Designing a minibinder against an Xre-like antitoxin domain

The starting design is a 63-residue minibinder that lays its first and third helices against the target, an antitoxin Xre-like helix-turn-helix domain-containing protein from Alphaproteobacteria. Every structure and binding outcome here comes from computation, not measurement.

Target: MTPALTPLRGTGDPLGAGVPSLADGPTRGRLTPAAIDGFVRLVAIWRLSTAEACALLGDVSERTWFRMKKGTWSGTLSQDALTRISALIGLYKGLRLLFSSPLAEEWIGLPNASPLYHGQRPLDGMIEGGIPRMLAVRRHIDALRGGL

Starting binder: MSLRERFRSFLRVFFGVDDEELRRRRRRARSGRESRAEFRRWLRRAWDLFILALLFNGEDLFQ

Predicted starting complex, target first:
């Protein structure tokens, strides 16, 4: 059964009909609960510390993160935070397709000698470099999948 | 691959919910109103997360 999906915006609008946009506040509001649930799941999968989780979201406070984990945060995530979560979801999916467990779950925490990481954990690079680094790491994993 | 097939793949990969488990959850939802509401809420959130993945860098994984 497919969920009942109502067009998010622009029913009848030829320029944006049926295509959701994160610049749109109502769209972000609708997607926020799912994004938080997905990120909470990633934090558990990757066994991230509170500090690491907060940093990956763009330096969200620990108080806000705790409320997100408990399901008591009622705000709307920014386009930036949603983009971070989307990139991280894509990365984990790539890791699951490339590696078996436990490597799929452990990989971002393992020091990596390849040029992109220069001996650092991919996780550390993503915390330091933000969205551009998250996309670079994802591209690296996608390239390894294409080479196999 | 159809959008429905891509969503089922997403459920398997991200949530660890294969087709058999999805069928079990759907059957359990028939047991009552609360169970049905719970399943629909979970499914809606899984779908919204799938859509989020498609909007940015998830498209490579679904082709």
């Amino acid at each position: 059964m497919t969920p009942a999906l109502t067009p998010l915006r622009g029913t009848g609008d030829p320029l944006g009909a049926g295509v959701p946009s994160l610049a749109d506040g109502p769209t972000r509001g609708r997607l926020t609960p799912a994004a938080i649930d997905g990120f909470v799941r990633l934090v558990a999968i990757w066994r991230l510390s509170t500090a690491e989780a907060c940093a990956l979201l763009g330096d969200v406070s620990e108080r806000t993160w705790f409320r997100m984990k408990k399901g008591t945060w009622s705000g709307t995530l920014s386009q930036d935070a949603l983009t971070r979560i989307s990139a991280l979801i894509g990365l984990y999916k790539g890791l699951r397709l490339l590696f078996s467990s436990p490597l799929a779950e452990e990989w971002i925490g393992l020091p990596n000698a390849s040029p992109l990481y220069h001996g650092q954990r991919p996780l550390d690079g993503m915390i330091e470099g933000g969205i551009p680094r998250m996309l670079a790491v994802r591209r690296h994993i996608d390239a390894l999948r294409g080479g196999l | 691959m159809s959008l429905r097939e891509r969503f089922r793949s997403f459920l398997r990969v991200f949530f660890g919910v294969d087709d058999e488990e999805l069928r079990r959850r759907r059957r359990r939802a028939r047991s009552g109103r609360e169970s049905r509401a719970e399943f629909r809420r979970w499914l809606r959130r899984a779908w919204d997360l799938f859509i989020l993945a498609l909007l940015f860098n998830g498209e490579d994984l679904f082709q």

On the binder's first helix, F14 sits among target G38, R41, L42, I89 and Y92. On its third, L52 rests against target A35, L82 and S86, while R45 and D48 form salt bridges with target D37 and R30. This design is the current lead for our first trial.

What happens if the binder takes R12->G, V13->A, L52->M and F56->S? Predicted binding is essentially unchanged. M52 keeps the leucine's contacts and adds target L31 and I85. S56 gives up the ring's packing on target L22 and T83 but hydrogen-bonds to S86 and R138. Gains and losses may cancel, and we keep the starting design.

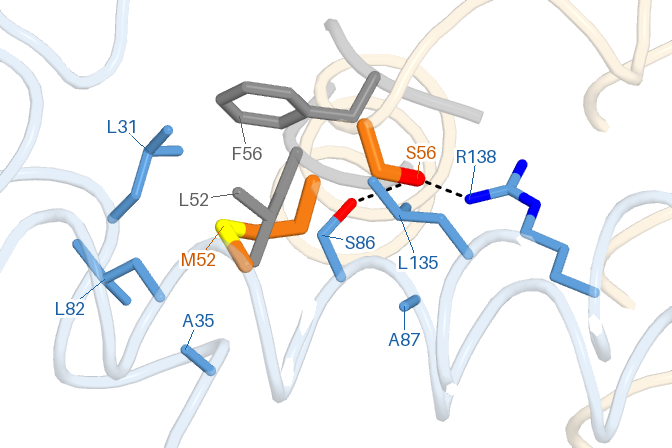
L52->M and F56->S near target L31, S86 and R138, with old side chains gray, new ones orange and target residues blue. These views use one predicted model apiece and draw its polar contacts as dashes; only those that persist from model to model count as bonds in the text.

How about F15->E, L52->P and F56->H? These mutations are predicted to impair binding severely. No reliable bound arrangement emerges, so we have no new contacts to read. Proline is a plausible culprit, since it would disrupt the helix where binder L52 meets target S86.

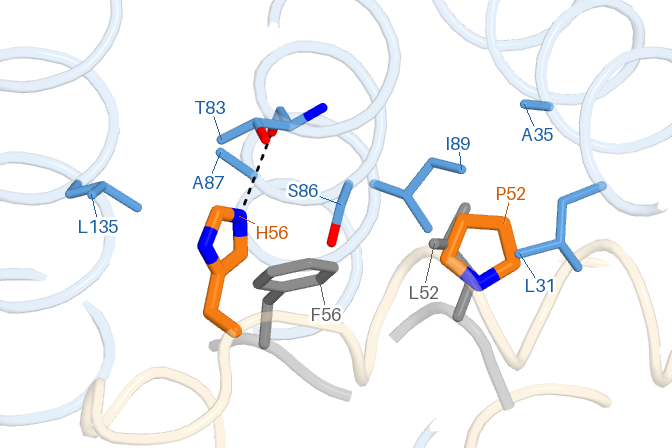
L52->P and F56->H near target A35, T83 and S86.

Suppose we try F14->L, F15->M and L61->F? Predicted binding is reduced. Binder L14 still touches target I89 and Y92 but loses G38, R41 and L42, and M15 keeps only a backbone hydrogen bond to R41. F61 meets target K93 as before. Leucine probably fills this hollow less fully than a ring.

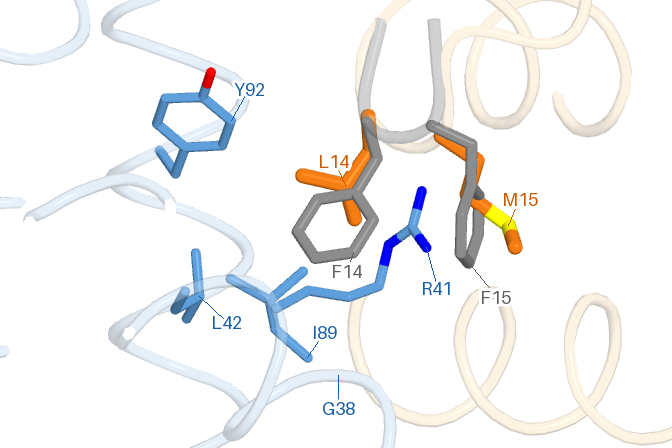
F14->L and F15->M beside target R41, L42 and Y92.

What do F10->V, V13->S and F56->R do? They leave predicted binding about where it was. The binder shifts, with V10 touching target K93 instead of I89, and S13 packing only on R96. R56 trades its packing for a salt bridge to target D142, perhaps offset by the nearby positive R138. The current lead stays.

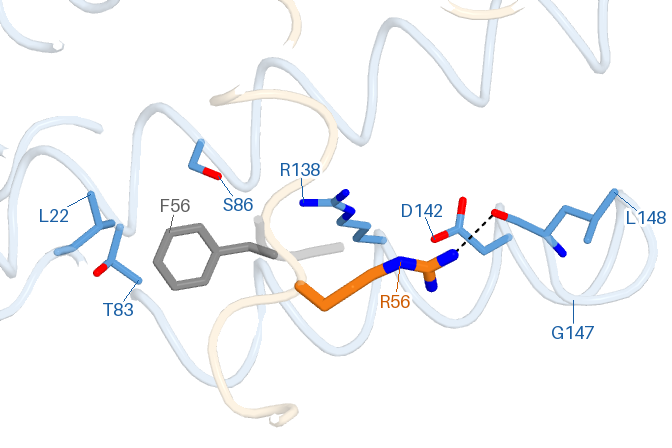
F56->R with target S86, R138 and D142.

Now consider F10->D, R12->W, F14->Q and L61->Q: what would you expect? The set is expected to reduce affinity sharply. In a shifted pose, binder D10 pairs with target K93, Q14 leaves the hollow for that same lysine, and W12 and Q61 find no lasting partner. The salt bridge seems a poor substitute for hydrophobic packing around target I89.

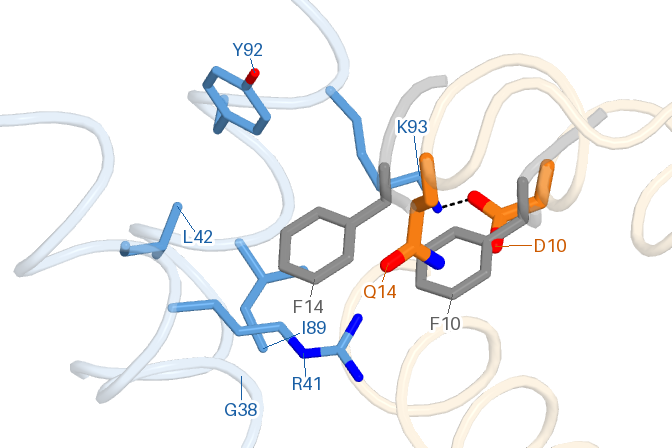
F14->Q and F10->D near target I89, Y92 and K93.

And F10->D together with N57->F, L61->N and F62->Y? This combination is predicted to weaken binding. Binder D10 again swaps target I89 for K93, and F57 packs on R138 and D142, but N61 and Y62 lose hold of K93. Keeping F14 may explain the smaller setback, though other mutations differ too.

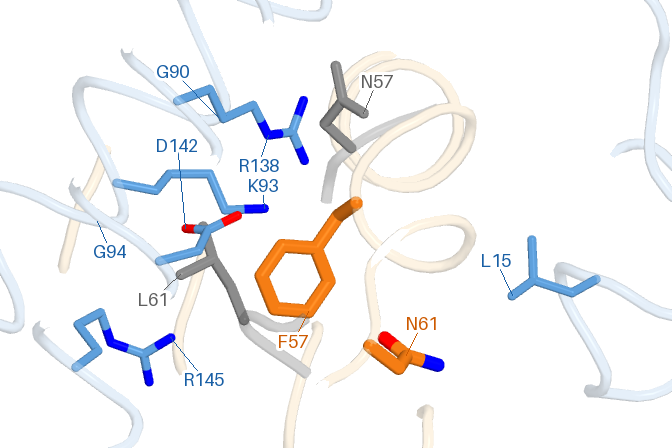
N57->F and L61->N near target K93, R138 and D142.

Where do W47->F, I51->L and L61->F take us? Predicted binding hardly moves. Binder F47 loses target L5 and L51 loses a faint touch on P20, while F61 spreads from K93 to G90 and R138. These contacts may be minor or may balance out, and none of the mutations is kept.

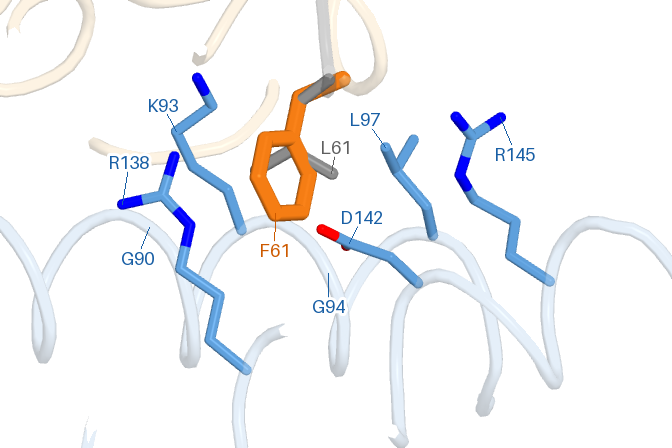
L61->F with target G90, K93 and R138.

What about R45->M, L52->E, L55->Y and F56->Y? Predicted binding is greatly reduced. The complex cannot be placed with confidence, so we reason from the old contacts. Binder M45 cannot form the salt bridge to target D37, and E52 would bring a charge to the nonpolar A35 and L82.

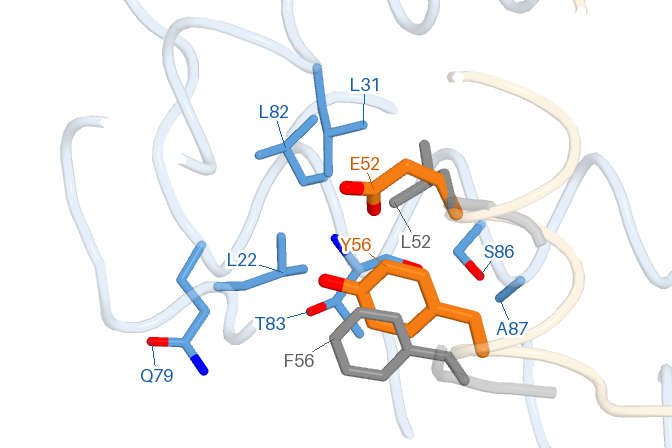
L52->E and F56->Y, overlaid on the earlier design's pose, near target L22, L82 and S86.

How does the binder fare with V13->K, F15->Y, R45->Y and G58->A? The mutations are expected to reduce affinity. K13 puts a positive charge beside target R96, and Y45 packs on target D37 without the arginine's salt bridge. Y15 preserves the contacts with target R41 and A58 has no steady partner, so electrostatics is the likelier explanation.

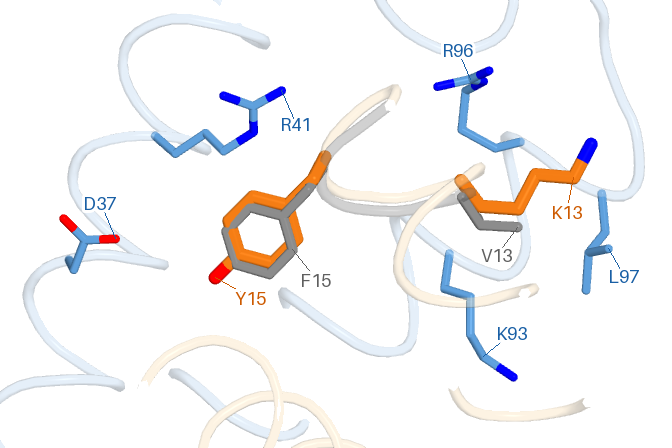
V13->K and F15->Y beside target R41, R96 and L97.

What follows from G16->E, L43->I, L49->F and F62->M? They are predicted to weaken binding substantially. Binder E16 gains a salt bridge to target R96, I43 moves from P3 to L5, and M62 loses K93. F49 leaves target I89 for D37 and R41, and as the pose shifts, binder F14 loses G38 and R41. The new ring may be crowding out its neighbor.

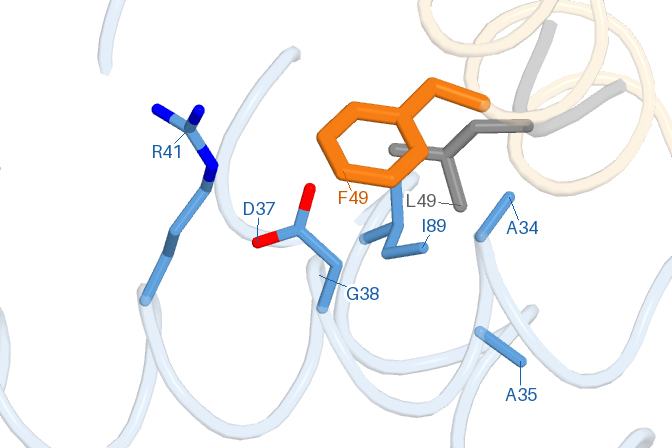
L49->F among target A34, G38, R41 and I89.

What would you guess for R4->E, V13->L and F56->L? This trial is predicted to improve binding. With the pose adjusted, binder E4 hydrogen-bonds to target T2, which the arginine only grazed. L13 adds target L97 to K93 and R96, plausibly extending the hydrophobic contact, and L56 keeps T83 and S86 while releasing L22. We cannot divide the credit, and all three mutations enter the current lead.

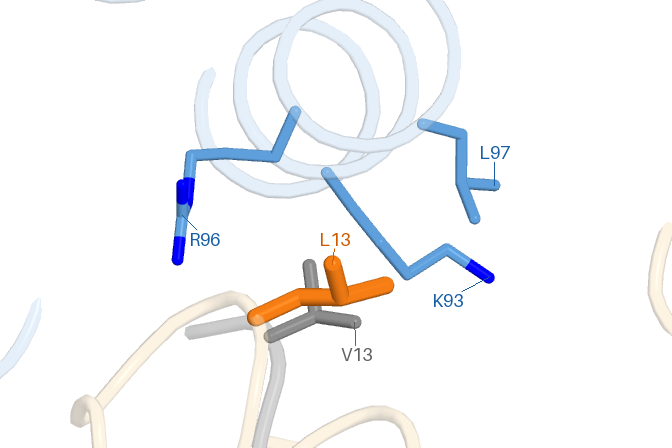
V13->L against target K93, R96 and L97.

From there, what do F15->Y, G16->D, L49->V and L55->I bring? Together they are expected to enhance affinity. Binder D16 forms salt bridges with target R41 and R96, where glycine offered no charge, and I55 adds V19 to the nonpolar contacts with P20 and L22. Y15 still packs on target R41, without the backbone hydrogen bond, while V49 retains only A34. The new contacts presumably outweigh the losses, and this becomes the current lead.

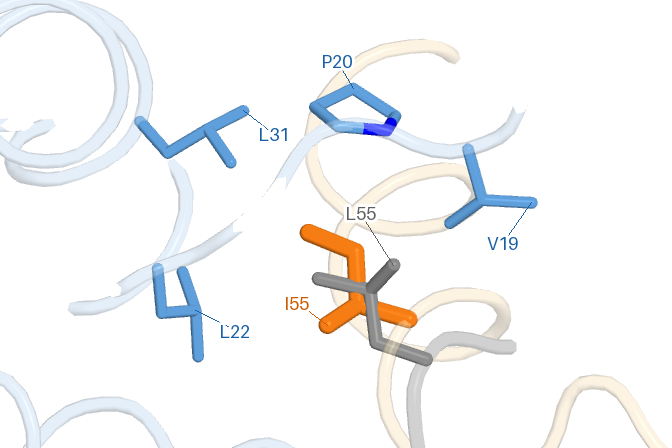
L55->I with target V19, P20 and L22.

Suppose we apply E38->R, V49->L and N57->E? Predicted binding stays about level. Binder L49 regains target G38 and I89, but E57 loses the hydrogen bonds to S86 and R138, and binder D16 loses R41. Binder position 38 has no steady contact either way. It looks like an even trade, and the current lead stands.

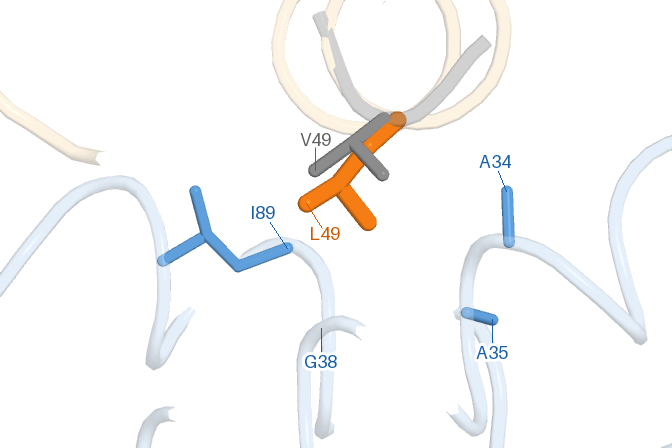
V49->L near target A34, G38 and I89.

What is the effect of I51->V, A53->V and F62->N? There is little change in predicted binding, and we carry nothing forward. Binder V53 touches target I89 as alanine did, while V51 loses P20 and N62 loses K93. Those two contacts appear dispensable here.

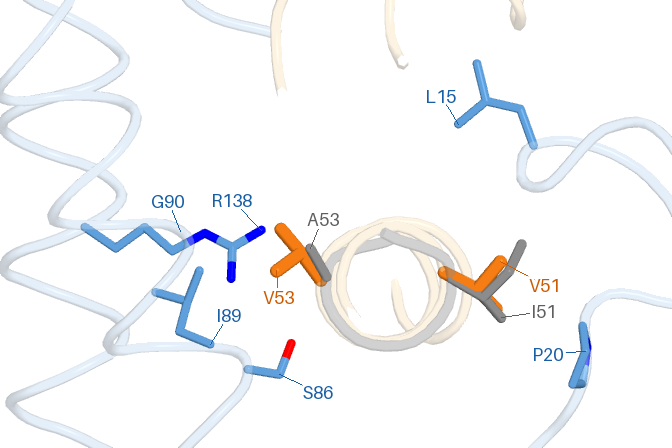
A53->V and I51->V near target P20 and I89.

How do R12->E, F14->R, D16->R and L61->Y play out? They are predicted to impair binding heavily. The pose moves, binder R14 loses target L42 and I89 and lies near R41, and R16 faces target R96, though it pairs with E105. E12 and Y61 make little or no contact. Lost packing and repulsion between arginines are likely causes.

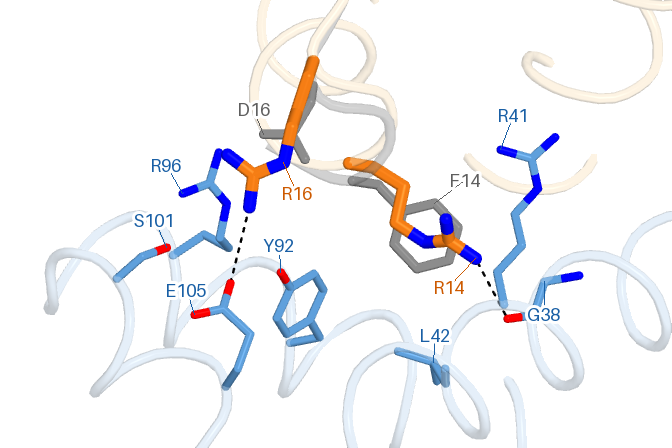
F14->R and D16->R near target R41, R96 and E105.

What should we make of L3->H, E4->M, V49->I and L54->M? Predicted binding is reduced. Binder H3 adds target P14 and a hydrogen bond to L15, and I49 adds D37 and G38. However, M4 loses target L5, M54 loses its faint contacts, and binder D16 parts from R41. With gains and losses mixed, the contacts offer no clear cause.

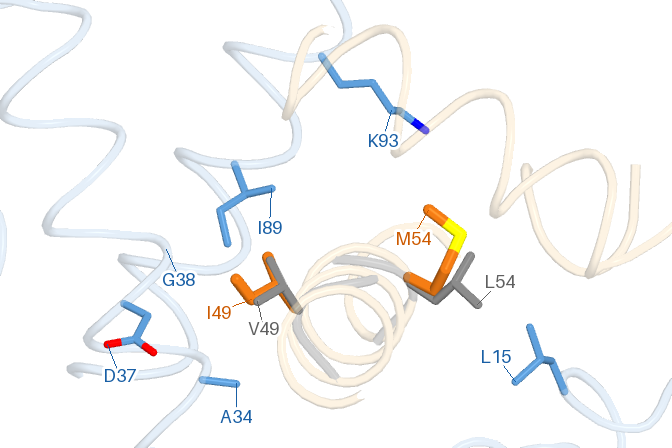
V49->I and L54->M near target L15, A34 and G38.

What happens with L3->V, D16->G, N57->E and F62->Y? Predicted binding is roughly unchanged, so the current lead stays. Binder G16 forfeits its salt bridges, while E57 exchanges hydrogen bonds to target S86 and R138 for a salt bridge to K93. V3 still touches target L15, and Y62 loses K93. Evidently D16 is not essential in this combination.

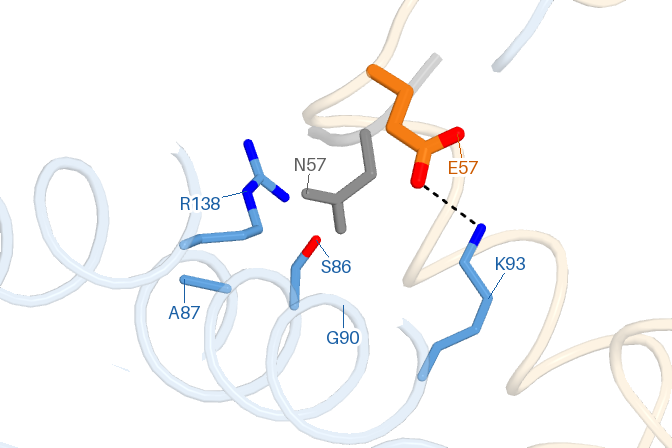
N57->E near target S86, K93 and R138.

And what of L3->Y, Y15->A, R45->I and L56->P? These are predicted to weaken binding. Binder Y3 adds target D13 and P14, but A15 no longer packs on R41 and I45 cannot form the salt bridge to D37. P56 loses target T83 and A87, and in the shifted pose binder L52 stops packing on S86. Proline may be distorting the helix end.

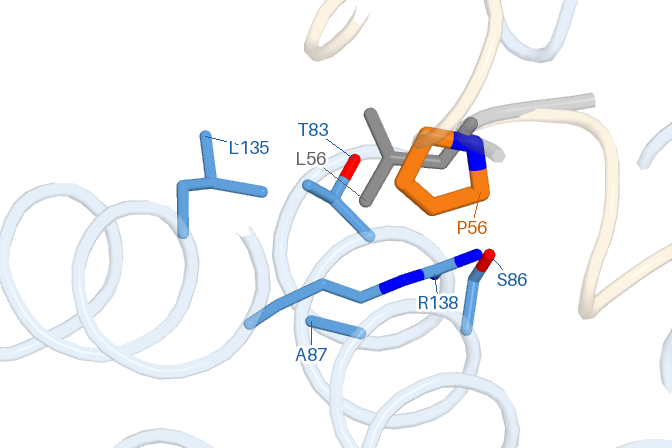
L56->P near target T83, S86 and A87.

The best design overall, with a confidently predicted interface, carries R4->E, V13->L, F15->Y, G16->D, L49->V, L55->I and F56->L.

Final binder: MSLEERFRSFLRLFYDVDDEELRRRRRRARSGRESRAEFRRWLRRAWDVFILALILNGEDLFQ

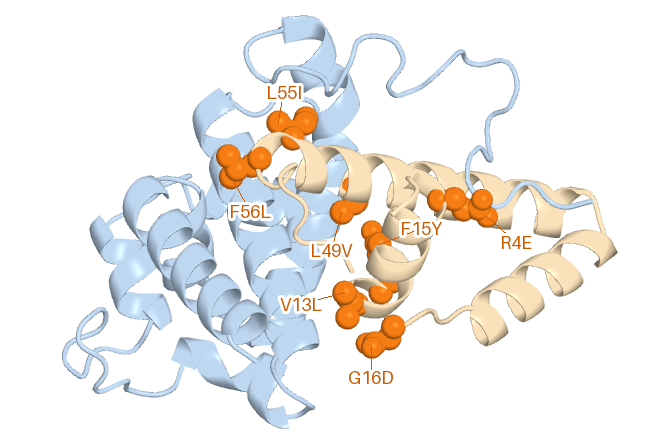
The final complex, with the target pale blue, the binder pale orange and side chains that differ from the start as orange spheres.

So what does this target want? The predictions favor phenylalanine at binder position 14, beside target L42, I89 and Y92, and leucine or methionine at 52, against A35 and S86. They favor arginine at 45 opposite target D37, since every trial replacing it fares worse, although always with other mutations present. Binder D48, paired with target R30, is never tested.

Around that core, they favor leucine at binder position 13 reaching target L97, an aromatic ring at 15 on R41, and optionally aspartate at 16 between R41 and R96. Valine or leucine suits binder position 49, and isoleucine at 55 covers target V19, P20 and L22. The best design has leucine at 56, though serine and arginine are tolerated in other combinations. The predictions argue against added positive charge near target R41 and R96, aspartate at binder position 10, a ring at 49, charge at 52 and proline in the third helix.